Interviewer: The target is the mannitol-specific phosphotransferase enzyme IIA component from bacteria: MAILSSETIRLGASAASKQEAIQQAGALLVASGCVAANYVDGMLKREQVISTYLGNGVAIPHGQHENMADVIRTGIAVVQFPAGVEWEPGELAYLVIGIAANADEHVGVLANLAEVIEDEAIVQQLAQTSDPSQILEQLGRAREEEAYDEERHHAGA

The starting design is a 63-residue minibinder: MKEIEEEIKELWLKKDTGFIIEFRLMRRTHDPELREELKERFREFMDEAKEKFRELKEMEKRQ

Predicted complex (target, then binder):
């Protein structure tokens, strides 16, 4: 599950390009201790393989497998751009969710984000909110994906 | 040995880019029942990716 805190949420941001938006999300990941500074260059390079735009106003910039050495702890950063940032020709991103995840957690983080952001109404709400707790409530659910560590010990009883 | 590392990189890239392609397809689907089916396939895709990563990482550790 992705880990999000109020320190990695930025509302009301603006950016002139998707590169600038990626750098803003990456900077929050650096400042929060999730990644080393070099990870941000990895996010920029990953974007060029195939865009991380998911549609309906959401992009999820993240590094490549080679950049996992720069991940210190798993976390996400959410930067809200109310005026939008052109991510693809004619496509605007209003929520830019930077992802830092080690190899073991990467797929789970993606899956949990997908469950939330597939709901277009939730995305529209988060793109317009002035309340960071709404971002935290919807995207900050880190614990439900630890089912593989399972709550032991019905078997012991 | 280094070949296993390259396999891990290639698999990661394939599943990472595949995630984006599959998610976009799921969102473009208008039929609610088909969309729910695509959501389940998407979860199976992600679970399969996690299992393949575990298999290759276990092989790497035995070096």
């Amino acid at each position: 599950m992705a880990i999000l805190s109020s320190e990695t949420i930025r509302l009301g941001a603006s950016a002139a390009s998707k590169q600038e938006a990626i750098q803003q999300a990456g900077a929050l990941l650096v400042a929060s201790g999730c990644v080393a500074a070099n990870y941000v260059d990895g996010m920029l390079k990953r974007e060029q393989v195939i865009s991380t735009y998911l549609g309906n106003g959401v992009a999820i910039p993240h590094g490549q497998h080679e950049n996992m050495a720069d991940v210190i702890r798993t976390g996400i950063a959410v930067v809200q751009f109310p005026a939008g940032v052109e991510w693809e020709p004619g496509e605007l991103a209003y929520l830019v969710i930077g992802i830092a995840a080690n190899a073991d957690e990467h797929v789970g983080v993606l899956a949990n984000l997908a469950e939330v952001i597939e709901d277009e109404a939730i995305v529209q709400q988060l793109a317009q909110t002035s309340d960071p707790s709404q971002i935290l409530e919807q995207l900050g659910r880190a614990r439900e994906e630890e089912a593989y560590d399972e709550e032991r010990h019905h078997a012991g009883a | 040995m280094k070949e296993i590392e390259e396999e891990i990189k290639e698999l990661w890239l394939k599943k990472d880019t595949g995630f984006i392609i599959e998610f976009r397809l799921m969102r473009r689907t208008h039929d609610p029942e088909l969309r729910e089916e695509l959501k389940e396939r998407f979860r199976e895709f992600m679970d399969e990716a996690k299992e393949k990563f575990r298999e290759l990482k276990e092989m790497e550790k035995r070096q």

How does it sit?

Designer: All structures and outcomes here are computed, not measured. Two binder helices meet the target. In the first, W12 lies by target H65 and H106, F19 and F23 cover a hydrophobic patch around target A114, and D16 and R24 form salt bridges with target R46 and E88. The second runs past target E118 and V107.

Interviewer: Does T17M+R27M sacrifice binding strength?

Designer: No, predicted strength improves. M17 keeps threonine's contact with target I50 and also reaches V49. M27 gives up a salt bridge to target E120 and a hydrogen bond to the E118 backbone, but still rests against both and N56. Added nonpolar contact may outweigh those losses, though neither substitution is tested alone. This becomes the working design.

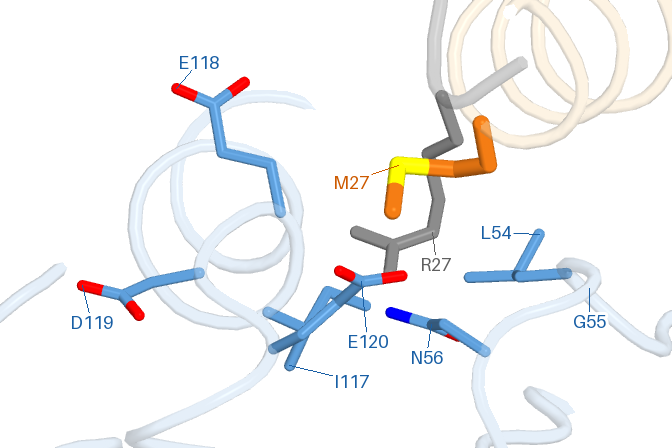
R27M near target N56, E118 and E120, with the old side chain gray, the new one orange and target residues blue. Throughout, dashed lines are the polar contacts of just the one model drawn; the text follows the consensus of the predictions, so the two can differ.

Interviewer: Does I8M+D16E make the association less stable?

Designer: Yes, in the prediction, so both are dropped. Neither residue at binder position 8 holds a steady contact. E16 retains aspartate's bonds to target R46 and H62, but binder W12, M17 and I20 each lose a contact. Its extra length may nudge the helix.

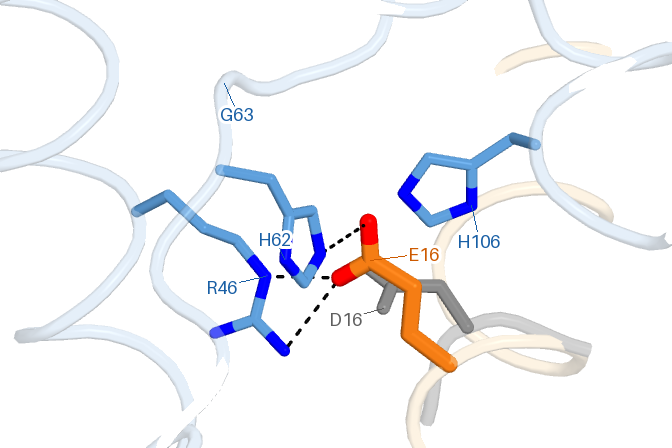
D16E beside target R46 and H62.

Interviewer: Where does K9Y+K57Y land relative to the working design?

Designer: On par, by prediction, and it isn't kept. Y9 touches target H65 as lysine does, while Y57 trades target D104 for A103. The rings seem to bring no net benefit.

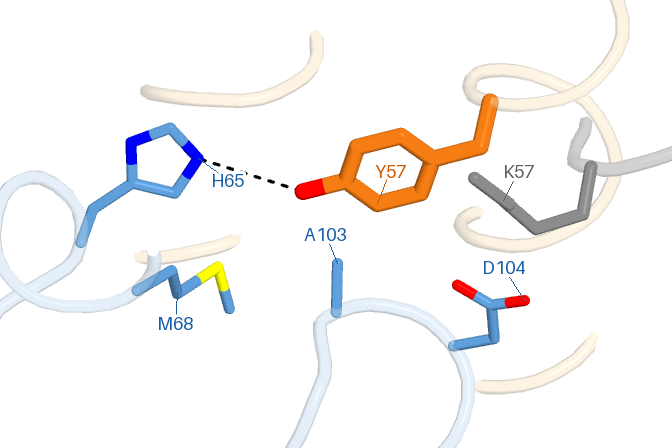
K57Y near target A103 and D104.

Interviewer: Is binding stronger or weaker with F23Y+A49S?

Designer: Predicted to be weaker, so neither stays. Y23 gains hydrogen bonds to the target backbone at A114 and E118 but loses I117, and S49 only grazes target V107, which alanine rests against. Both put hydroxyls by hydrophobic surface, a plausible cost.

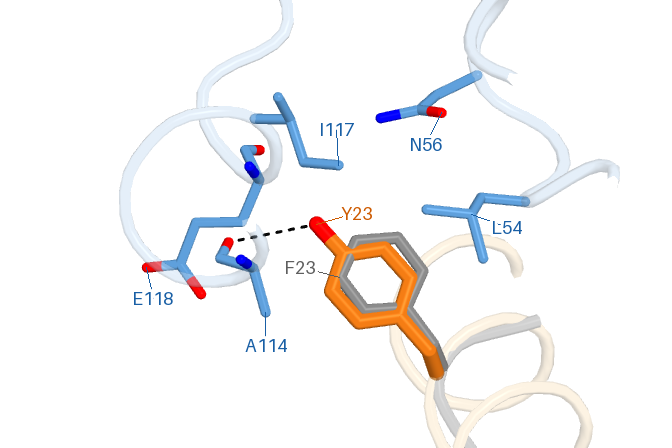
F23Y among target L54, A114, I117 and E118.

Interviewer: Does M46L give up any strength?

Designer: No, modelled strength rises, and it joins the working design. In the binder's second helix, leucine keeps methionine's contacts with target V107 and A111 but loses L110. That doesn't explain a gain; perhaps the less flexible leucine costs less to hold in place.

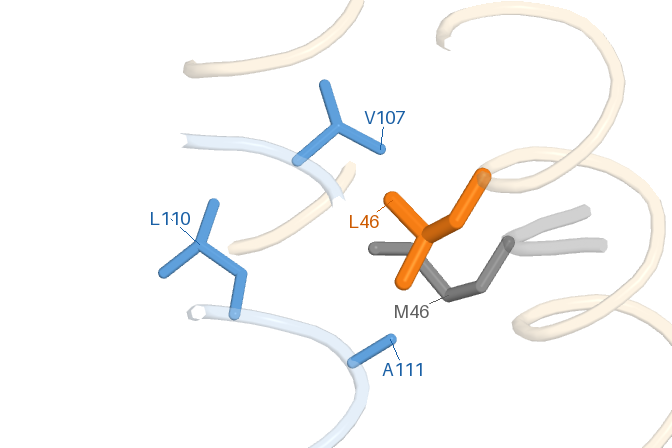
M46L facing target V107, L110 and A111.

Interviewer: Does M17Q+K39I destabilize the complex?

Designer: Yes, it is expected to be less stable, and is set aside. Q17 keeps target I50 but loses V49. I39 cannot form lysine's salt bridge with target E118 and hardly reaches it. Either loss could be responsible.

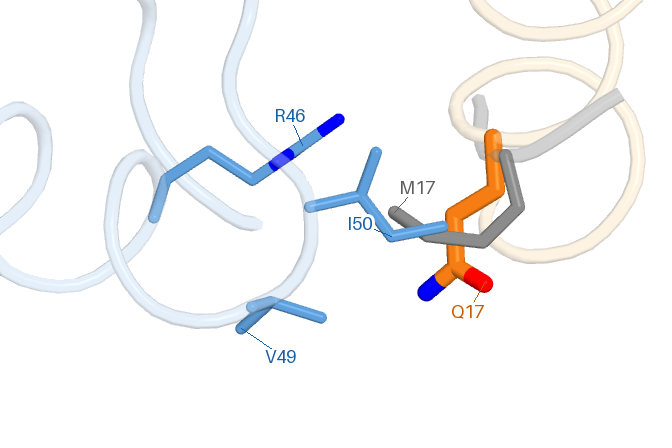
M17Q beside target V49 and I50.

Interviewer: Where does R54N place against the working design?

Designer: Below it in predicted binding, so arginine stays. Neither side chain holds a steady target contact, so contacts offer no explanation. Asparagine is a poorer helix former, which might matter in the binder's second helix.

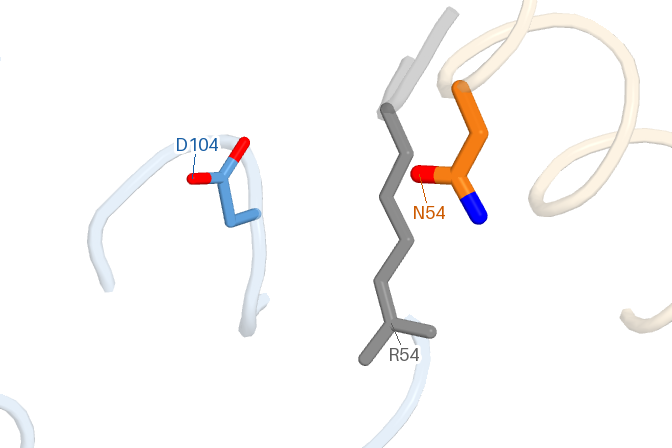
R54N with target D104.

Interviewer: Stronger or weaker for I8Q+K50W?

Designer: Much weaker, as computed, and both are discarded. Binder position 8 just brushes target H65 either way. K50 lies against target V107 and pairs with E146. Tryptophan spreads over target D104, E105, V107 and G108, but the salt bridge goes, and binder F53 loses target V107. The bulky ring may displace useful packing.

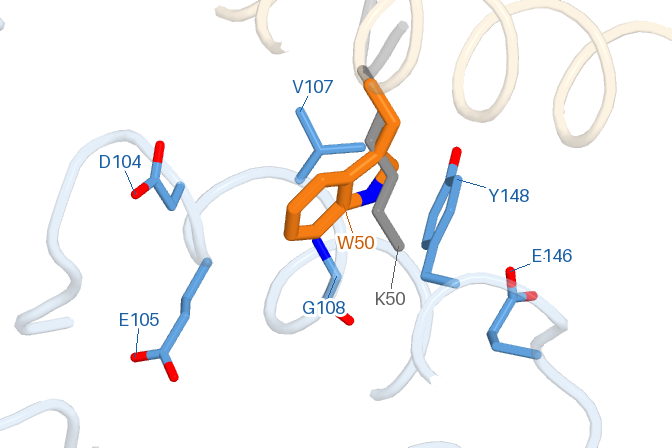
K50W near target D104, V107 and E146.

Interviewer: Is strength sacrificed with E51R?

Designer: No, predicted strength is preserved, though the working design doesn't change. Glutamate has no lasting target contact and arginine only skims target Y148, so this binder position seems peripheral enough to tolerate charge reversal.

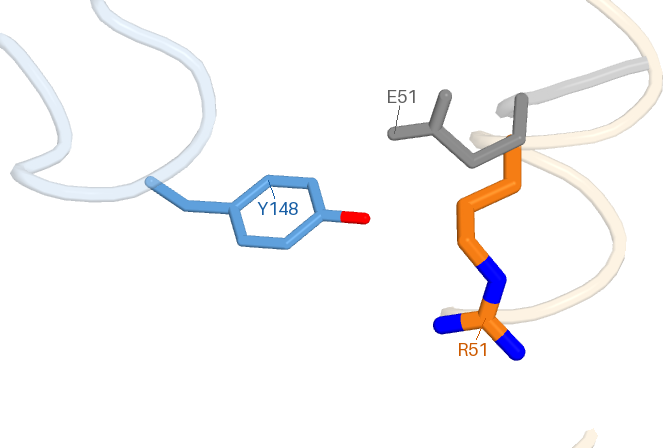
E51R near target Y148.

Interviewer: Does K57M make the association less stable?

Designer: No, it is predicted to become more stable, and M57 is carried forward. Lysine has no steady contact in the working design, whereas methionine settles on target A103. Binder K15 also gains target L110, F53 gains H106, and R43 pairs with E118. Tyrosine reaches A103 too, without a gain alongside K9Y, so a slimmer nonpolar chain may fit better.

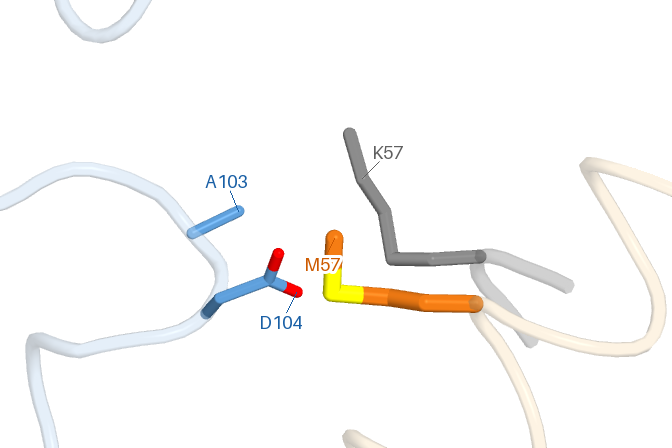
K57M beside target A103 and D104.

Interviewer: Where does F19P land?

Designer: Far below the working design in the prediction, and it is dropped. Binder F19 covers target L54, I60, L110 and A114; with proline, no reliable binding arrangement emerges. Proline removes the ring and probably disrupts the first helix too.

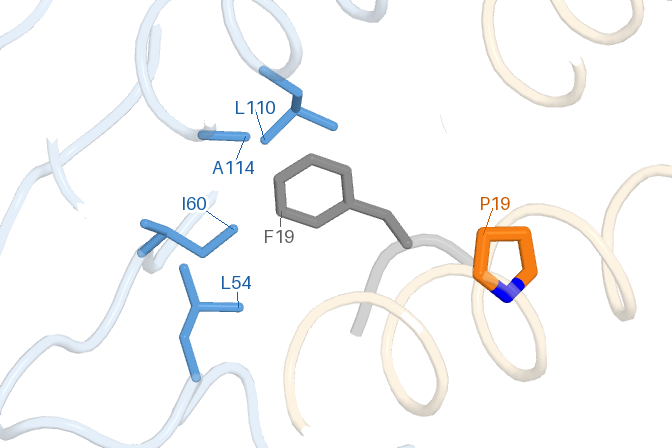
F19P with target L54, I60, L110 and A114.

Interviewer: Which word fits K15R, stronger or weaker?

Designer: Weaker, by a large predicted margin, so lysine remains. It lies along target H106, V107 and L110, while arginine keeps only V107. Binder F53 also loses target H106 and V107. The charge is unchanged, so the broader tip probably fits poorly.

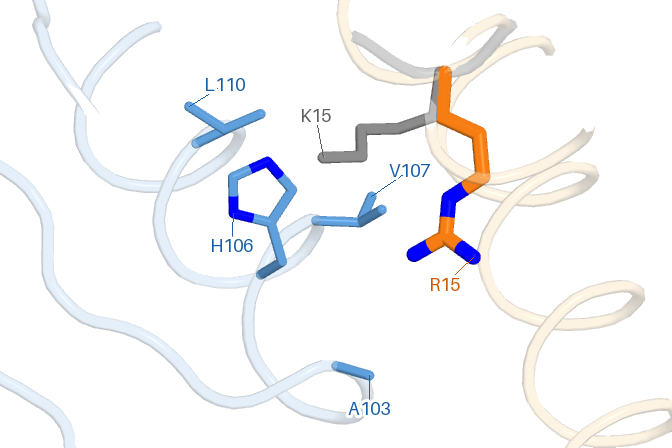
K15R near target H106, V107 and L110.

Interviewer: Does F53Y cost binding strength?

Designer: Yes, a great deal is predicted to go, and it isn't kept. Phenylalanine rests on target H106 and V107. Tyrosine instead contacts target A103 and hydrogen-bonds to H65, while binder K15 loses target H106 and L110. The hydroxyl seems to draw the ring out of its seat.

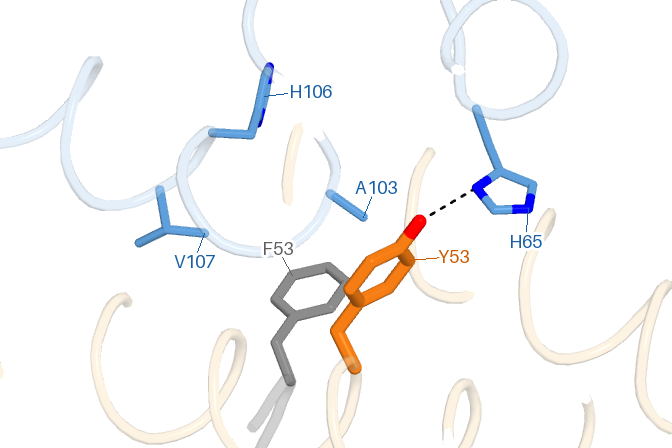
F53Y among target H65, A103, H106 and V107.

Interviewer: Is the association less stable with K50Q+R54N?

Designer: Yes, far less in the model, so neither is adopted. Q50 scarcely touches target D104 and V107, loosening lysine's hold on V107, and position 54 again has no steady contact. Binder K15 and F53 both lose target H106. R54N is unfavorable alone in an earlier design, so K50Q may be only part of the cause.

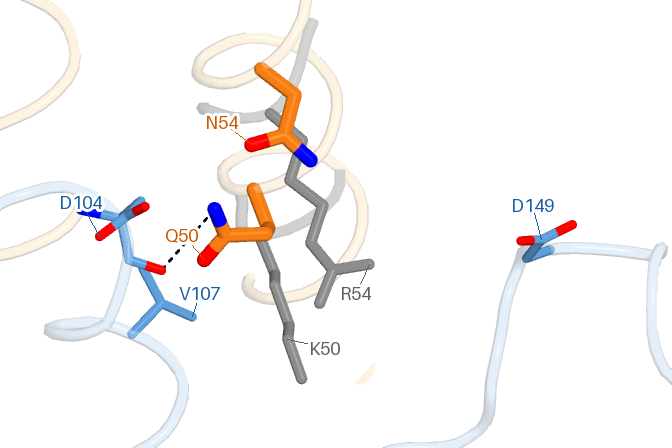
K50Q+R54N near target D104 and V107.

Interviewer: Where does W12Y+E51R stand relative to the working design?

Designer: Above it, by prediction, and both are carried forward. Y12 keeps tryptophan's contacts with target Q64, H65, M68 and H106, and adds a hydrogen bond to the G63 backbone. R51 has no steady contact and is neutral alone in an earlier design, so tyrosine is the likelier contributor.

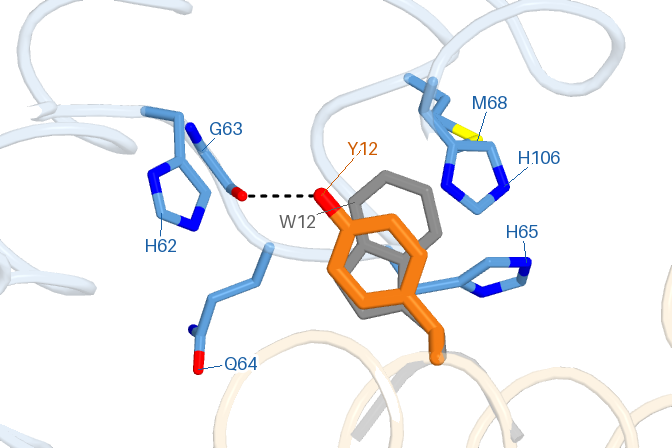
W12Y beside target G63, Q64, H65, M68 and H106.

Interviewer: And A49M+R54N, stronger or weaker?

Designer: Neither; predicted binding is about equal, and the working design stands. M49 reaches target V107, where alanine now has no steady contact, and position 54 still holds none. The added packing might offset a cost from asparagine.

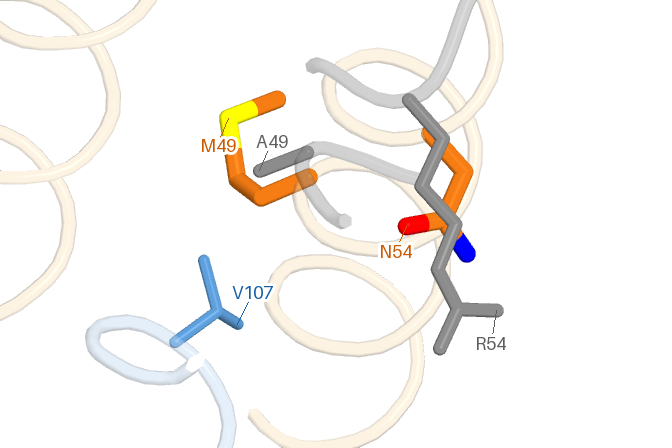
A49M+R54N with target V107.

Interviewer: Which design is best overall?

Designer: The one carrying W12Y+T17M+R27M+M46L+E51R+K57M. It is predicted to bind far better than the start, with a confidently modelled interface: MKEIEEEIKELYLKKDMGFIIEFRLMMRTHDPELREELKERFREFLDEAKRKFRELMEMEKRQ

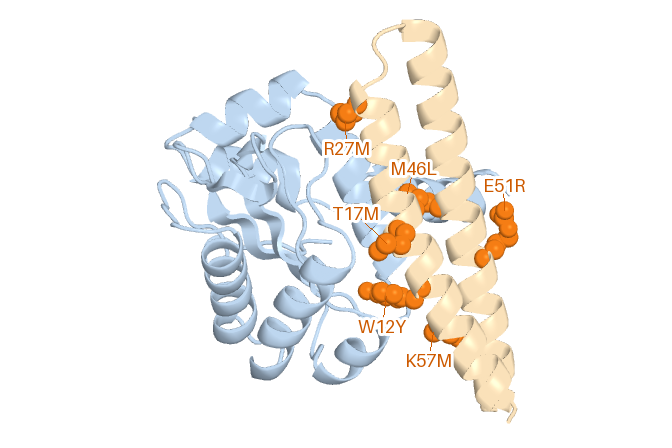
The whole final complex, with the target pale blue, the binder pale orange and side chains that differ from the start as orange spheres.

Interviewer: What does this target want from a binder?

Designer: The predictions favor a nonpolar center, with binder F19 and F23 over target L54 and A114, L46 against target V107 and A111, and F53 on target H106 and V107. Methionine suits the edge at binder position 57 and, as a pair, at 17 and 27.

Around that center, they favor polar groups with the right reach: binder Y12 to the target G63 backbone, D16 to target R46 and H62, R24 to target E88, and K39 and R43 to target E118. Slender lysines suit binder positions 15 and 50, near target H106 and V107.

They argue against proline at binder position 19, arginine at 15 and tyrosine at 53, and more tentatively against hydroxyls at 23 and 49, replacing K50, or asparagine at 54. A new hydrogen bond appears to help when the surrounding packing survives.